Q: The target is an alpha/beta hydrolase fold-3 domain-containing protein from Mesangiospermae.

Target sequence: MSSTRDEEIVQEFPNFIRVYRDGRVERLAGTDTVPPSTNPETGVQSKDVVIDPETSLSARLYIPKTPNPHRKLPLLVYFYGGAFCVETAFSPSYHNYLNSLTSKANVVVVSVDYRRAPEHPLPIPYNDSWAAVKWVASHSTANGWYG

Starting minibinder sequence: MKKEYSRMKALIIKNGKPEKIYIKDDEKSKMEELLSDEEGALLLVNDDYSEEEIEEIAEKVIKIMKEHQ

Backbone model:
């Protein structure tokens, strides 16, 4: 009886999320991930960085191949969509899209993997995103990548 | 060599309308505004970019982001 109650769904957004009585969250969409890569068509390099090891707040950086040896590139801090509860910064669709955006705009992209609801309710995703912005703005190694 | 917030210009890119902000202060409310539709971006450029160059970059990013939606 109690184990059956633990598997009971207490909240559901069909095709997206099930929340079980024991607090477990099952995501039905936006769960696939891809590793960082060098895109063979554009030469865009991506890599993962840890912004806050205590929360595991991280981001995926996308660095264009097209050099500007006399100028530091603009930085685009990007916040993926998923209603704060599905997808990640590592989802295949966002990875493909940001490889293209990086190449076409000739900017460095920092795609923030903010913590998601319901495990981390609002305002945690906002706070993570702001922490990422401050980290990017103050981090001298990010500026060194462009020169 | 020191990197300070005031040495970078920042533009919020949301709904196709860039808005300039300064990162060094109580801009947390701007993050909540930026993310109200969840997807968003913040363009950071250093001091050697002119206002015209920044606007051109922002418009290009906005165009690409709109095509994604």
């Amino acid at each position: 009886m109690s184990s059956t109650r633990d598997e009971e769904i207490v909240q559901e957004f069909p095709n997206f999320i099930r929340v079980y009585r024991d607090g477990r969250v099952e995501r039905l969409a936006g769960t696939d991930t891809v590793p960082p890569s060098t895109n063979p068509e554009t030469g865009v390099q991506s890599k993962d960085v840890v912004i806050d090891p205590e929360t595991s707040l991280s981001a995926r950086l996308y660095i264009p191949k097209t050099p500007n040896p006399h100028r530091k590139l603009p930085l685009l801090v990007y916040f993926y969509g998923g209603a704060f509860c599905v997808e990640t910064a590592f989802s295949p669709s966002y990875h493909n899209y940001l490889n293209s955006l990086t190449s076409k705009a000739n900017v460095v992209v920092v795609s923030v993997d903010y913590r998601r609801a319901p495990e981390h309710p609002l305002p945690i995703p906002y706070n993570d995103s702001w922490a990422a912005v401050k980290w990017v703005a103050s981090h001298s190694t990010a500026n060194g990548w462009y020169g | 060599m020191k990197k300070e917030y005031s040495r970078m210009k920042a533009l919020i890119i949301k709904n196709g309308k860039p808005e300039k902000i300064y990162i060094k202060d109580d801009e947390k409310s701007k993050m909540e505004e930026l993310l109200s539709d969840e997807e968003g971006a913040l363009l950071l450029v250093n001091d050697d970019y002119s206002e015209e160059e920044i606007e051109e970059i922002a418009e290009k990013v906005i165009k690409i982001m709109k095509e994604h939606q």

A: All structures and binding outcomes here are computed, and none has been checked by experiment.

Q: Are the binder mutations p.Glu27Met and p.Glu38Ile likely to strengthen binding?

A: No, they are predicted to weaken it. In the binder's first helix, Met27 leans more fully on the target's Trp130. But loop residue Glu38 hydrogen-bonds to the backbone of the target's Ala83, which an isoleucine side chain cannot do. Either mutation could be responsible, and the parent sequence stays.

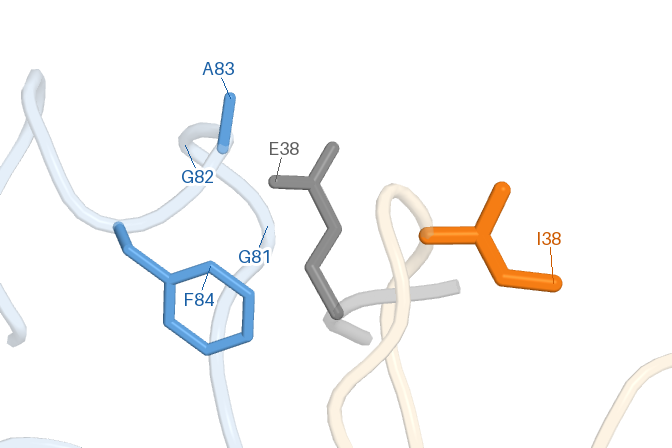
The p.Glu38Ile site beside target residues Gly81 to Phe84, with the old side chain gray, the new one orange and the target blue. Each close-up shows one of several predicted models, with close polar atoms joined by dashes; the text goes by what most predictions agree on, which may be fewer bonds.

Q: Would p.Tyr5Phe with p.Ser36Gly tighten or loosen the grip?

A: Neither, the predictions suggest. Near the binder's N-terminus, Phe5 keeps tyrosine's contact with the target's Ala137 but loses Lys134 and Ser138. Flexible Gly36 makes new backbone hydrogen bonds with the target's Gly82 and Ala83, displacing the binder's Glu38. Gains and losses may cancel, and neither mutation is kept.

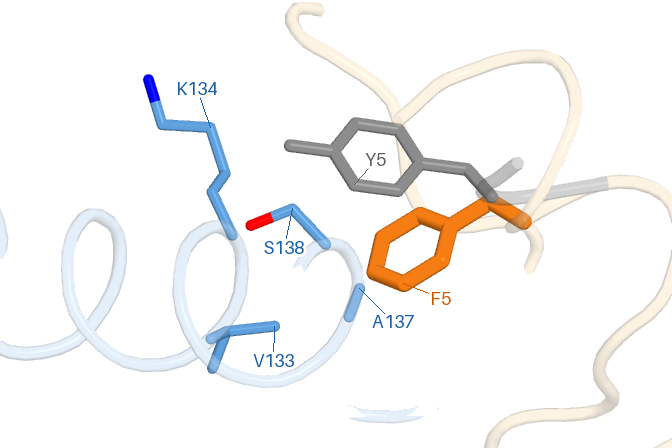
The p.Tyr5Phe site with target Val133, Lys134, Ala137 and Ser138.

Q: If the mutant with p.Glu53Gln and p.Val61Ala were made, would it lose grip?

A: Yes, its predicted grip loosens, so it is dropped. Both sites lie in the binder's second helix. Neutral Gln53 gives up a salt bridge to the target's Arg71, while Ala61 only grazes the target's Leu76, which valine covers. The smaller side chain may leave that hydrophobic patch underfilled.

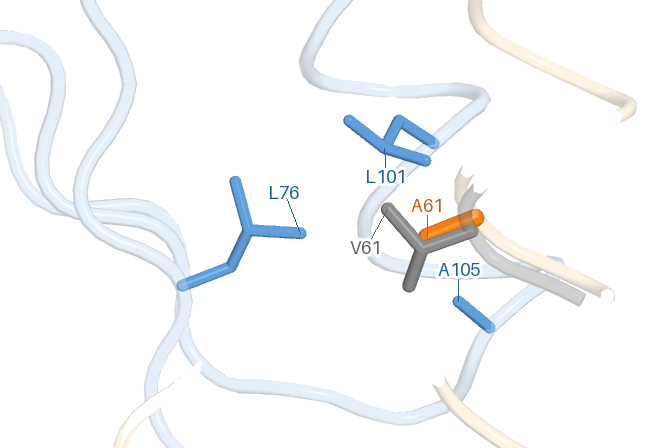
The p.Val61Ala site with target Leu76, Leu101 and Ala105.

Q: Any binding benefit from p.Ile13Gln and p.Ile64Ala?

A: No predicted benefit, no harm. Ile13, in the binder's first strand, has little contact to lose. In the second helix, Ala64 keeps the target's Lys104 but no longer reaches Leu101 or Ala105. A new salt bridge from binder Glu4 to target Lys72 may compensate. The parent sequence stands.

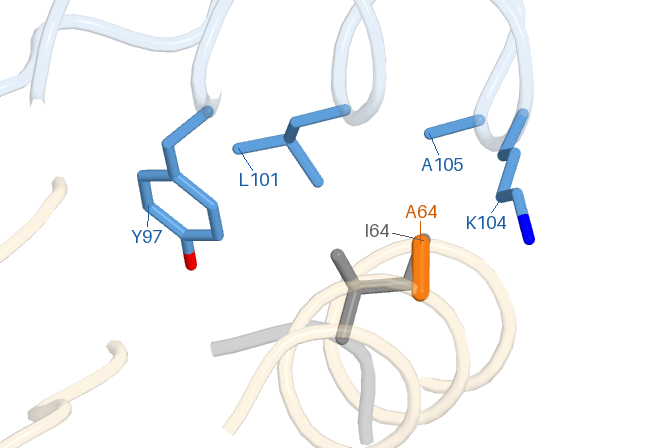
The p.Ile64Ala site with target Tyr97, Leu101, Lys104 and Ala105.

Q: What would you expect p.Glu38Lys and p.Ile57Lys to do to binding strength?

A: Probably nothing, so neither is retained. Binder Lys38 loses the hydrogen bond to the target's Ala83 and merely brushes Gly81. In the second helix, Lys57 keeps isoleucine's contact with the target's Pro74, adds Val107 and hydrogen-bonds to the Ala105 backbone. Lysine's long hydrocarbon stem and polar tip suit both jobs.

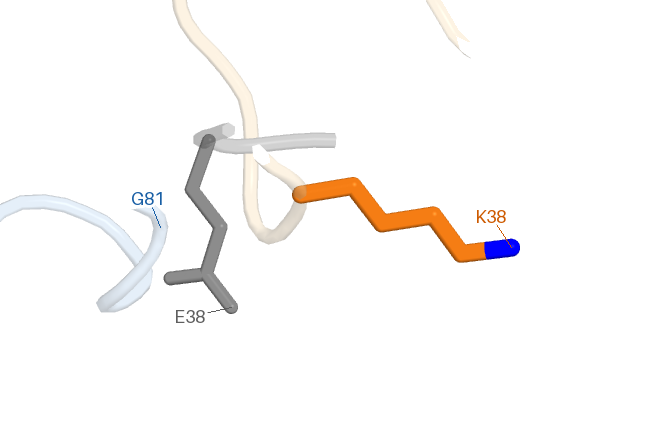
The p.Glu38Lys site near target Gly81, with the old binder overlaid on the new pose.

Q: Are p.Tyr5Glu and p.Lys28Tyr likely to strengthen binding?

A: No, the prediction is neutral. Binder Glu5 loses the ring's contacts with the target's Lys134, Ala137 and Ser138. In the first helix, Tyr28 preserves lysine's hydrogen bond to the target's Asn127 and its contact with Trp130, and adds Tyr126. This may be an even trade, and the parent sequence is unchanged.

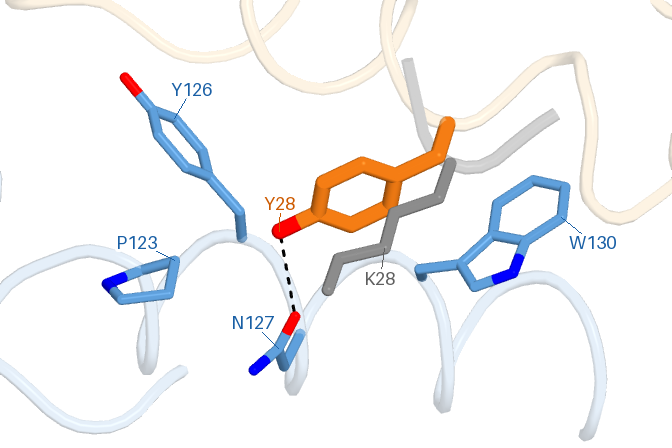
The p.Lys28Tyr site with target Pro123, Tyr126, Asn127 and Trp130.

Q: Would p.Leu44Ile with p.Tyr49Pro tighten or loosen the grip?

A: Loosen it, by prediction, so both are discarded. In the binder's second strand, Ile44 keeps leucine's backbone pairing with the target's Leu75 and its contacts with Val77 and Val136. The likelier cause is in the following loop: Tyr49 rests against the target's Arg71 and Pro74 and hydrogen-bonds to the Lys72 backbone, and proline does none of this.

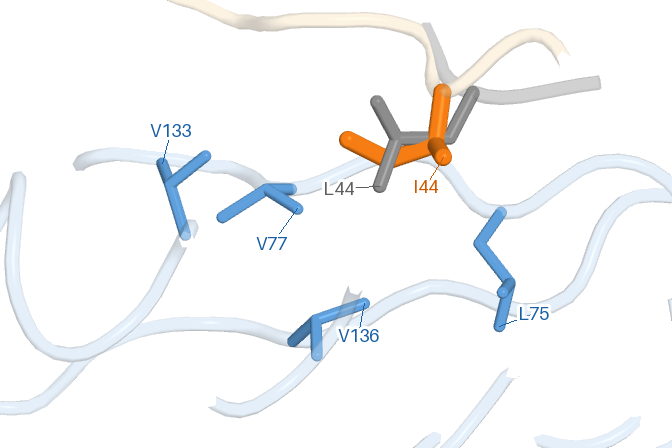
The p.Leu44Ile site with target Leu75, Val77, Val133 and Val136.

Q: Would a mutant carrying p.Glu39Ile and p.Tyr49Glu lose grip?

A: Yes, it is predicted to, and it is set aside. Just before the binder's second strand, Ile39 cannot make glutamate's hydrogen bond to the target's Tyr78. Binder Glu49 finds no lasting partner, even with the target's positive Arg71 in this region, which suggests that charge is a poor substitute for the ring.

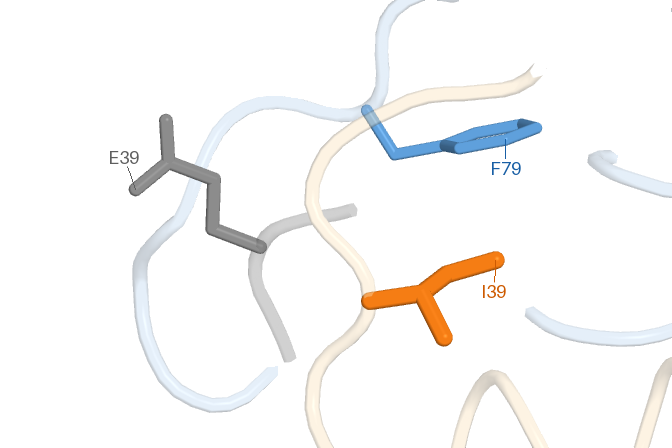
The p.Glu39Ile site near target Phe79, with the old binder overlaid on the new pose.

Q: Any benefit from p.Lys28Glu and p.Leu35Ile?

A: None predicted, and no harm. Binder Glu28 trades the hydrogen bond to the target's Asn127 for one to Trp130 and a salt bridge with Lys134. Just past the first helix, Ile35 still nestles among the target's Phe79, Phe84 and Tyr126, and adds Ser129. Both substitutions seem tolerated, but neither is adopted.

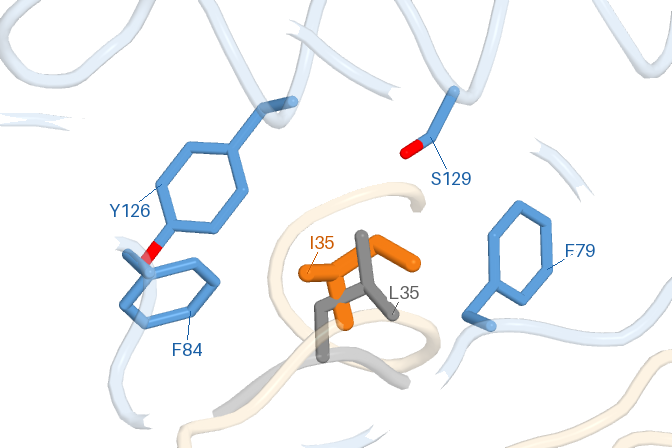
The p.Leu35Ile site with target Phe79, Phe84, Tyr126 and Ser129.

Q: What do you expect from p.Ile12Met and p.His68Arg?

A: Probably no change in binding, so the parent sequence stays. Binder position 12 has no steady contact with either side chain. At the end of the second helix, the longer Arg68 reaches the target's Tyr94 as well as Tyr97, but binder Lys28 loses its hydrogen bond to target Asn127.

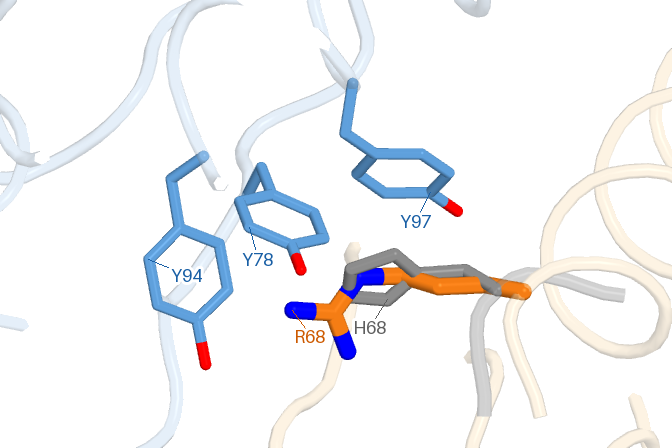
The p.His68Arg site with target Tyr78, Tyr94 and Tyr97.

Q: Are p.Met31Ile and p.Ser36Gly likely to strengthen binding?

A: Yes, that is the prediction, and this mutant becomes the parent sequence. In the first helix, Ile31 gives up the target's Phe79 but stays against Ser129, Trp130 and Val133. Gly36 again bonds to the backbone of the target's Gly82 and Ala83, and binder Leu35 gains the target's Tyr114, Pro125 and Ser129. Glycine may let the loop settle closer, but it was neutral alongside p.Tyr5Phe, so neither mutation earns sole credit.

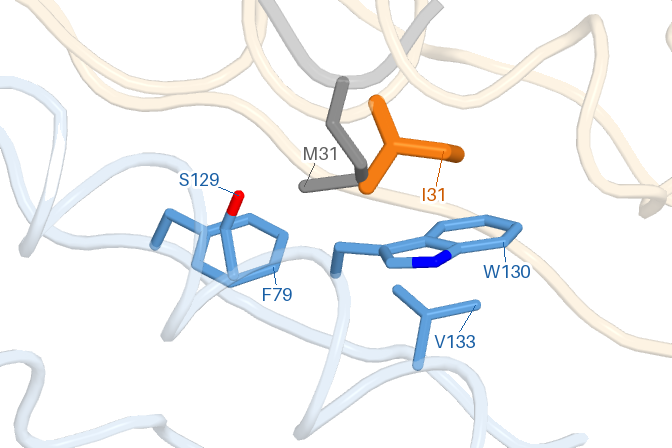
The p.Met31Ile site with target Phe79, Ser129, Trp130 and Val133.

Q: Would p.Lys3Leu with p.Glu39Arg tighten or loosen the grip?

A: Loosen it, according to the model, so neither is kept. Binder Lys3 has only a glancing contact to lose. Glu39, however, now hydrogen-bonds to the target's Tyr78 and Tyr97, whereas Arg39 only lies against Tyr94. These tyrosine hydroxyls seem to prefer a carboxylate to a long, positive side chain.

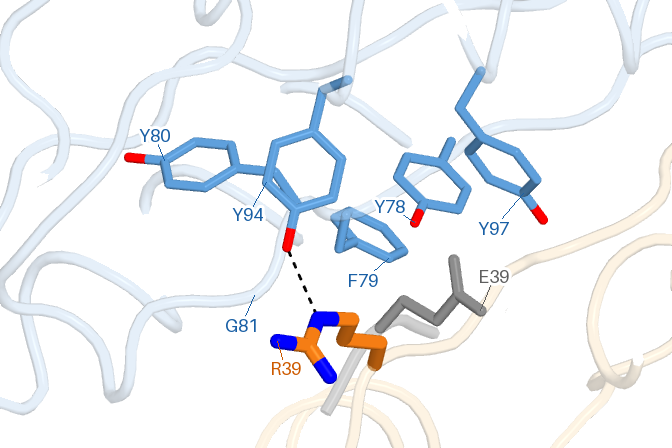
The p.Glu39Arg site with target Tyr78, Tyr80, Tyr94 and Tyr97.

Q: If p.Glu39Asp and p.Val61Ile were introduced, would the binder lose grip?

A: No, its predicted grip tightens, and both join the parent sequence. The shorter Asp39 leaves the target's Tyr97 but hydrogen-bonds to Tyr78, Tyr94 and the Gly81 backbone, and touches Tyr80. The larger Ile61 still covers the target's Leu76, and nearby binder Met65 now meets target Tyr78. The richer polar network is a plausible cause, though the mutations are not tested apart.

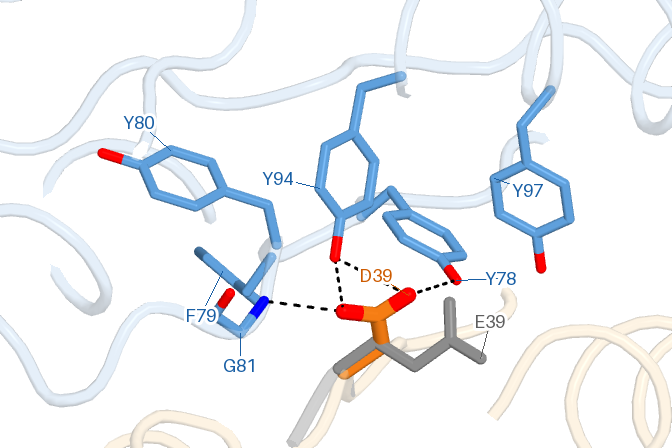
The p.Glu39Asp site with target Tyr78, Tyr80, Gly81 and Tyr94.

Q: Any binding benefit from p.Glu32Tyr and p.Glu53Tyr?

A: No benefit or harm is predicted, and neither is carried forward. In the first helix, Tyr32 touches the target's Tyr126 just as glutamate does. Binder Tyr53 forfeits the salt bridge to target Arg71. That bridge thus looks dispensable, hinting that Ala61 was the greater liability when paired with p.Glu53Gln.

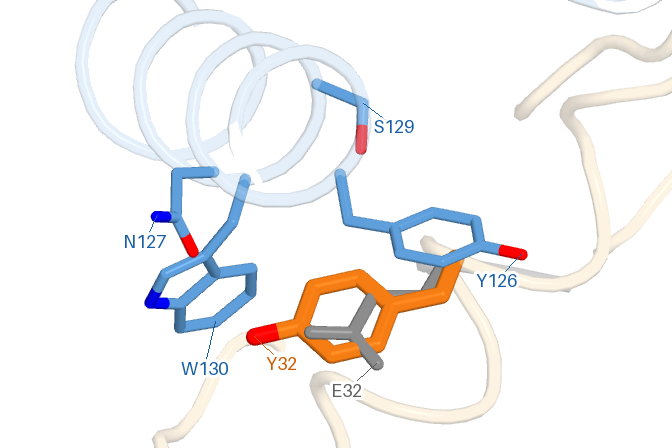
The p.Glu32Tyr site with target Tyr126, Asn127, Ser129 and Trp130.

Q: What would you expect p.Leu43Arg and p.Tyr49Phe to do?

A: Probably weaken binding a great deal, so the parent sequence stands. In the second strand, Arg43 abandons the target's Leu76 and hydrogen-bonds to the Gly147 backbone. Binder Phe49 keeps the target's Pro74 and gains Leu73 and Gly147, but loses Arg71 and the hydrogen bond to Lys72. Placing a charge at a hydrophobic site is likely costly, and removing the hydroxyl may add to it.

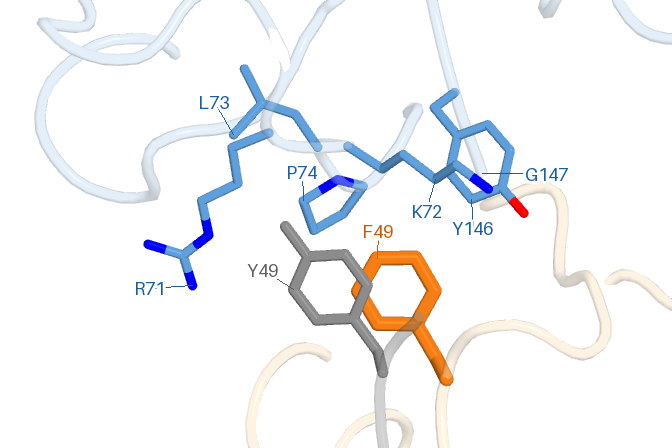
The p.Tyr49Phe site with target Arg71, Lys72, Leu73, Pro74 and Gly147.

Q: Are p.Leu34Met and p.Leu42Gln likely to strengthen binding?

A: No, they probably weaken it, and they are dropped. Met34, in the first helix, still touches the target's Phe79. Gln42, in the second strand, keeps the backbone pairing with the target's Val77 and the contact with Val133. These contacts don't explain the loss, but a polar amide may sit poorly among valines, and binder Ile23 slips off the target's Trp130 and Val133.

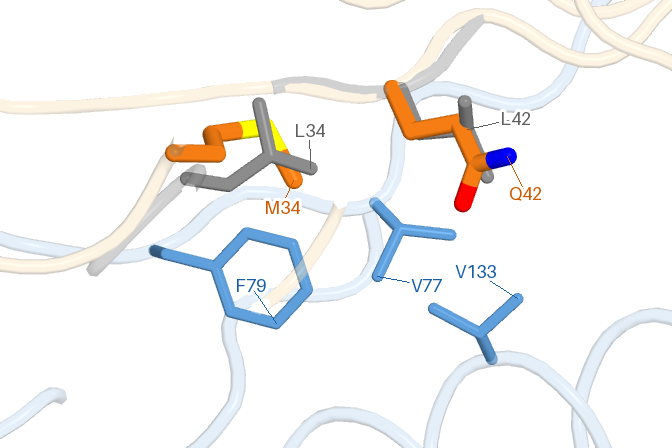
The p.Leu42Gln and p.Leu34Met sites with target Val77, Phe79 and Val133.

Q: Would p.Ile31Asn with p.Ile64Met tighten or loosen the grip?

A: Loosen it, in the prediction, so neither is adopted. Binder Met64 keeps isoleucine's contacts with the target's Leu101 and Lys104. Binder Asn31 gains a hydrogen bond to the target's Ser129 and stays by Trp130, but loses Val133. The new bond probably cannot repay the lost hydrophobic contact.

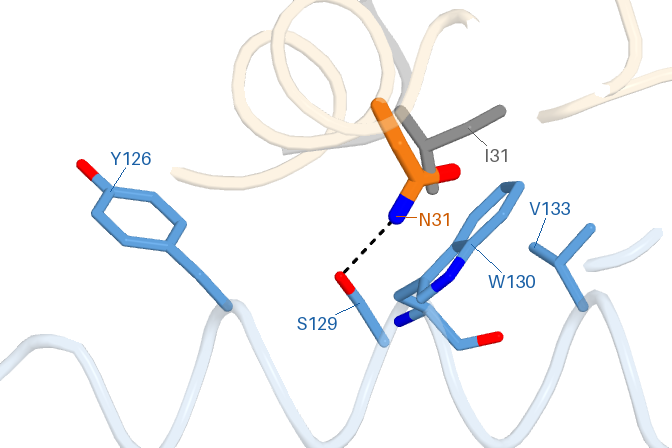
The p.Ile31Asn site with target Tyr126, Ser129, Trp130 and Val133.

Q: Which design is best overall?

A: The one carrying p.Met31Ile, p.Ser36Gly, p.Glu39Asp and p.Val61Ile. It has a confidently modelled interface and is predicted to bind far better than the starting design.

Final sequence: MKKEYSRMKALIIKNGKPEKIYIKDDEKSKIEELLGDEDGALLLVNDDYSEEEIEEIAEKIIKIMKEHQ

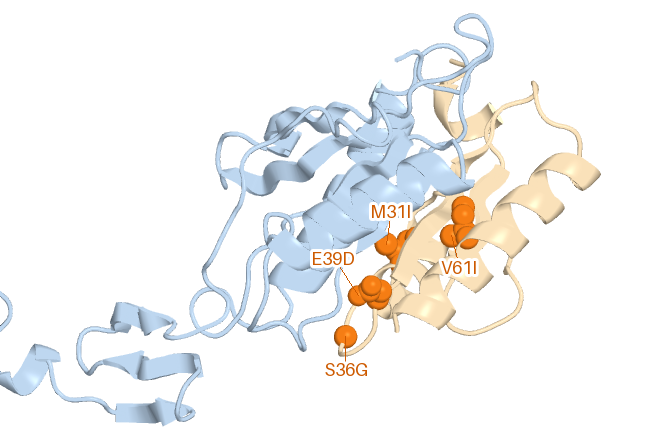
The final complex, with the target pale blue, the binder pale orange and the changed side chains as orange spheres.

Q: What does this target want from a binder?

A: The predictions favor a strand whose backbone, at binder Gly40, Leu42 and Leu44, pairs with the target's Phe79, Val77 and Leu75, flanked by hydrophobic side chains. On one side, binder Ile31 and Leu42 meet the target's Val133, while Leu35, or an isoleucine, fills the aromatic cluster of Phe79, Phe84 and Tyr126. On the other, binder Leu43 and Ile61 cover the target's Leu76.

In the binder's loops, the predictions favor glycine at 36 for backbone hydrogen bonds, an acid at 39 (aspartate in the best design) facing the target's tyrosines, and tyrosine at 49 against the target's Arg71 to Pro74 stretch. Binder positions 5, 28, 32, 57, 64 and 68 appear more forgiving.

They argue against polar or charged residues at binder positions 31, 42 and 43, alanine at 61, isoleucine or arginine at 39, and replacing Tyr49. Because every mutation came paired with another, these preferences remain inferences.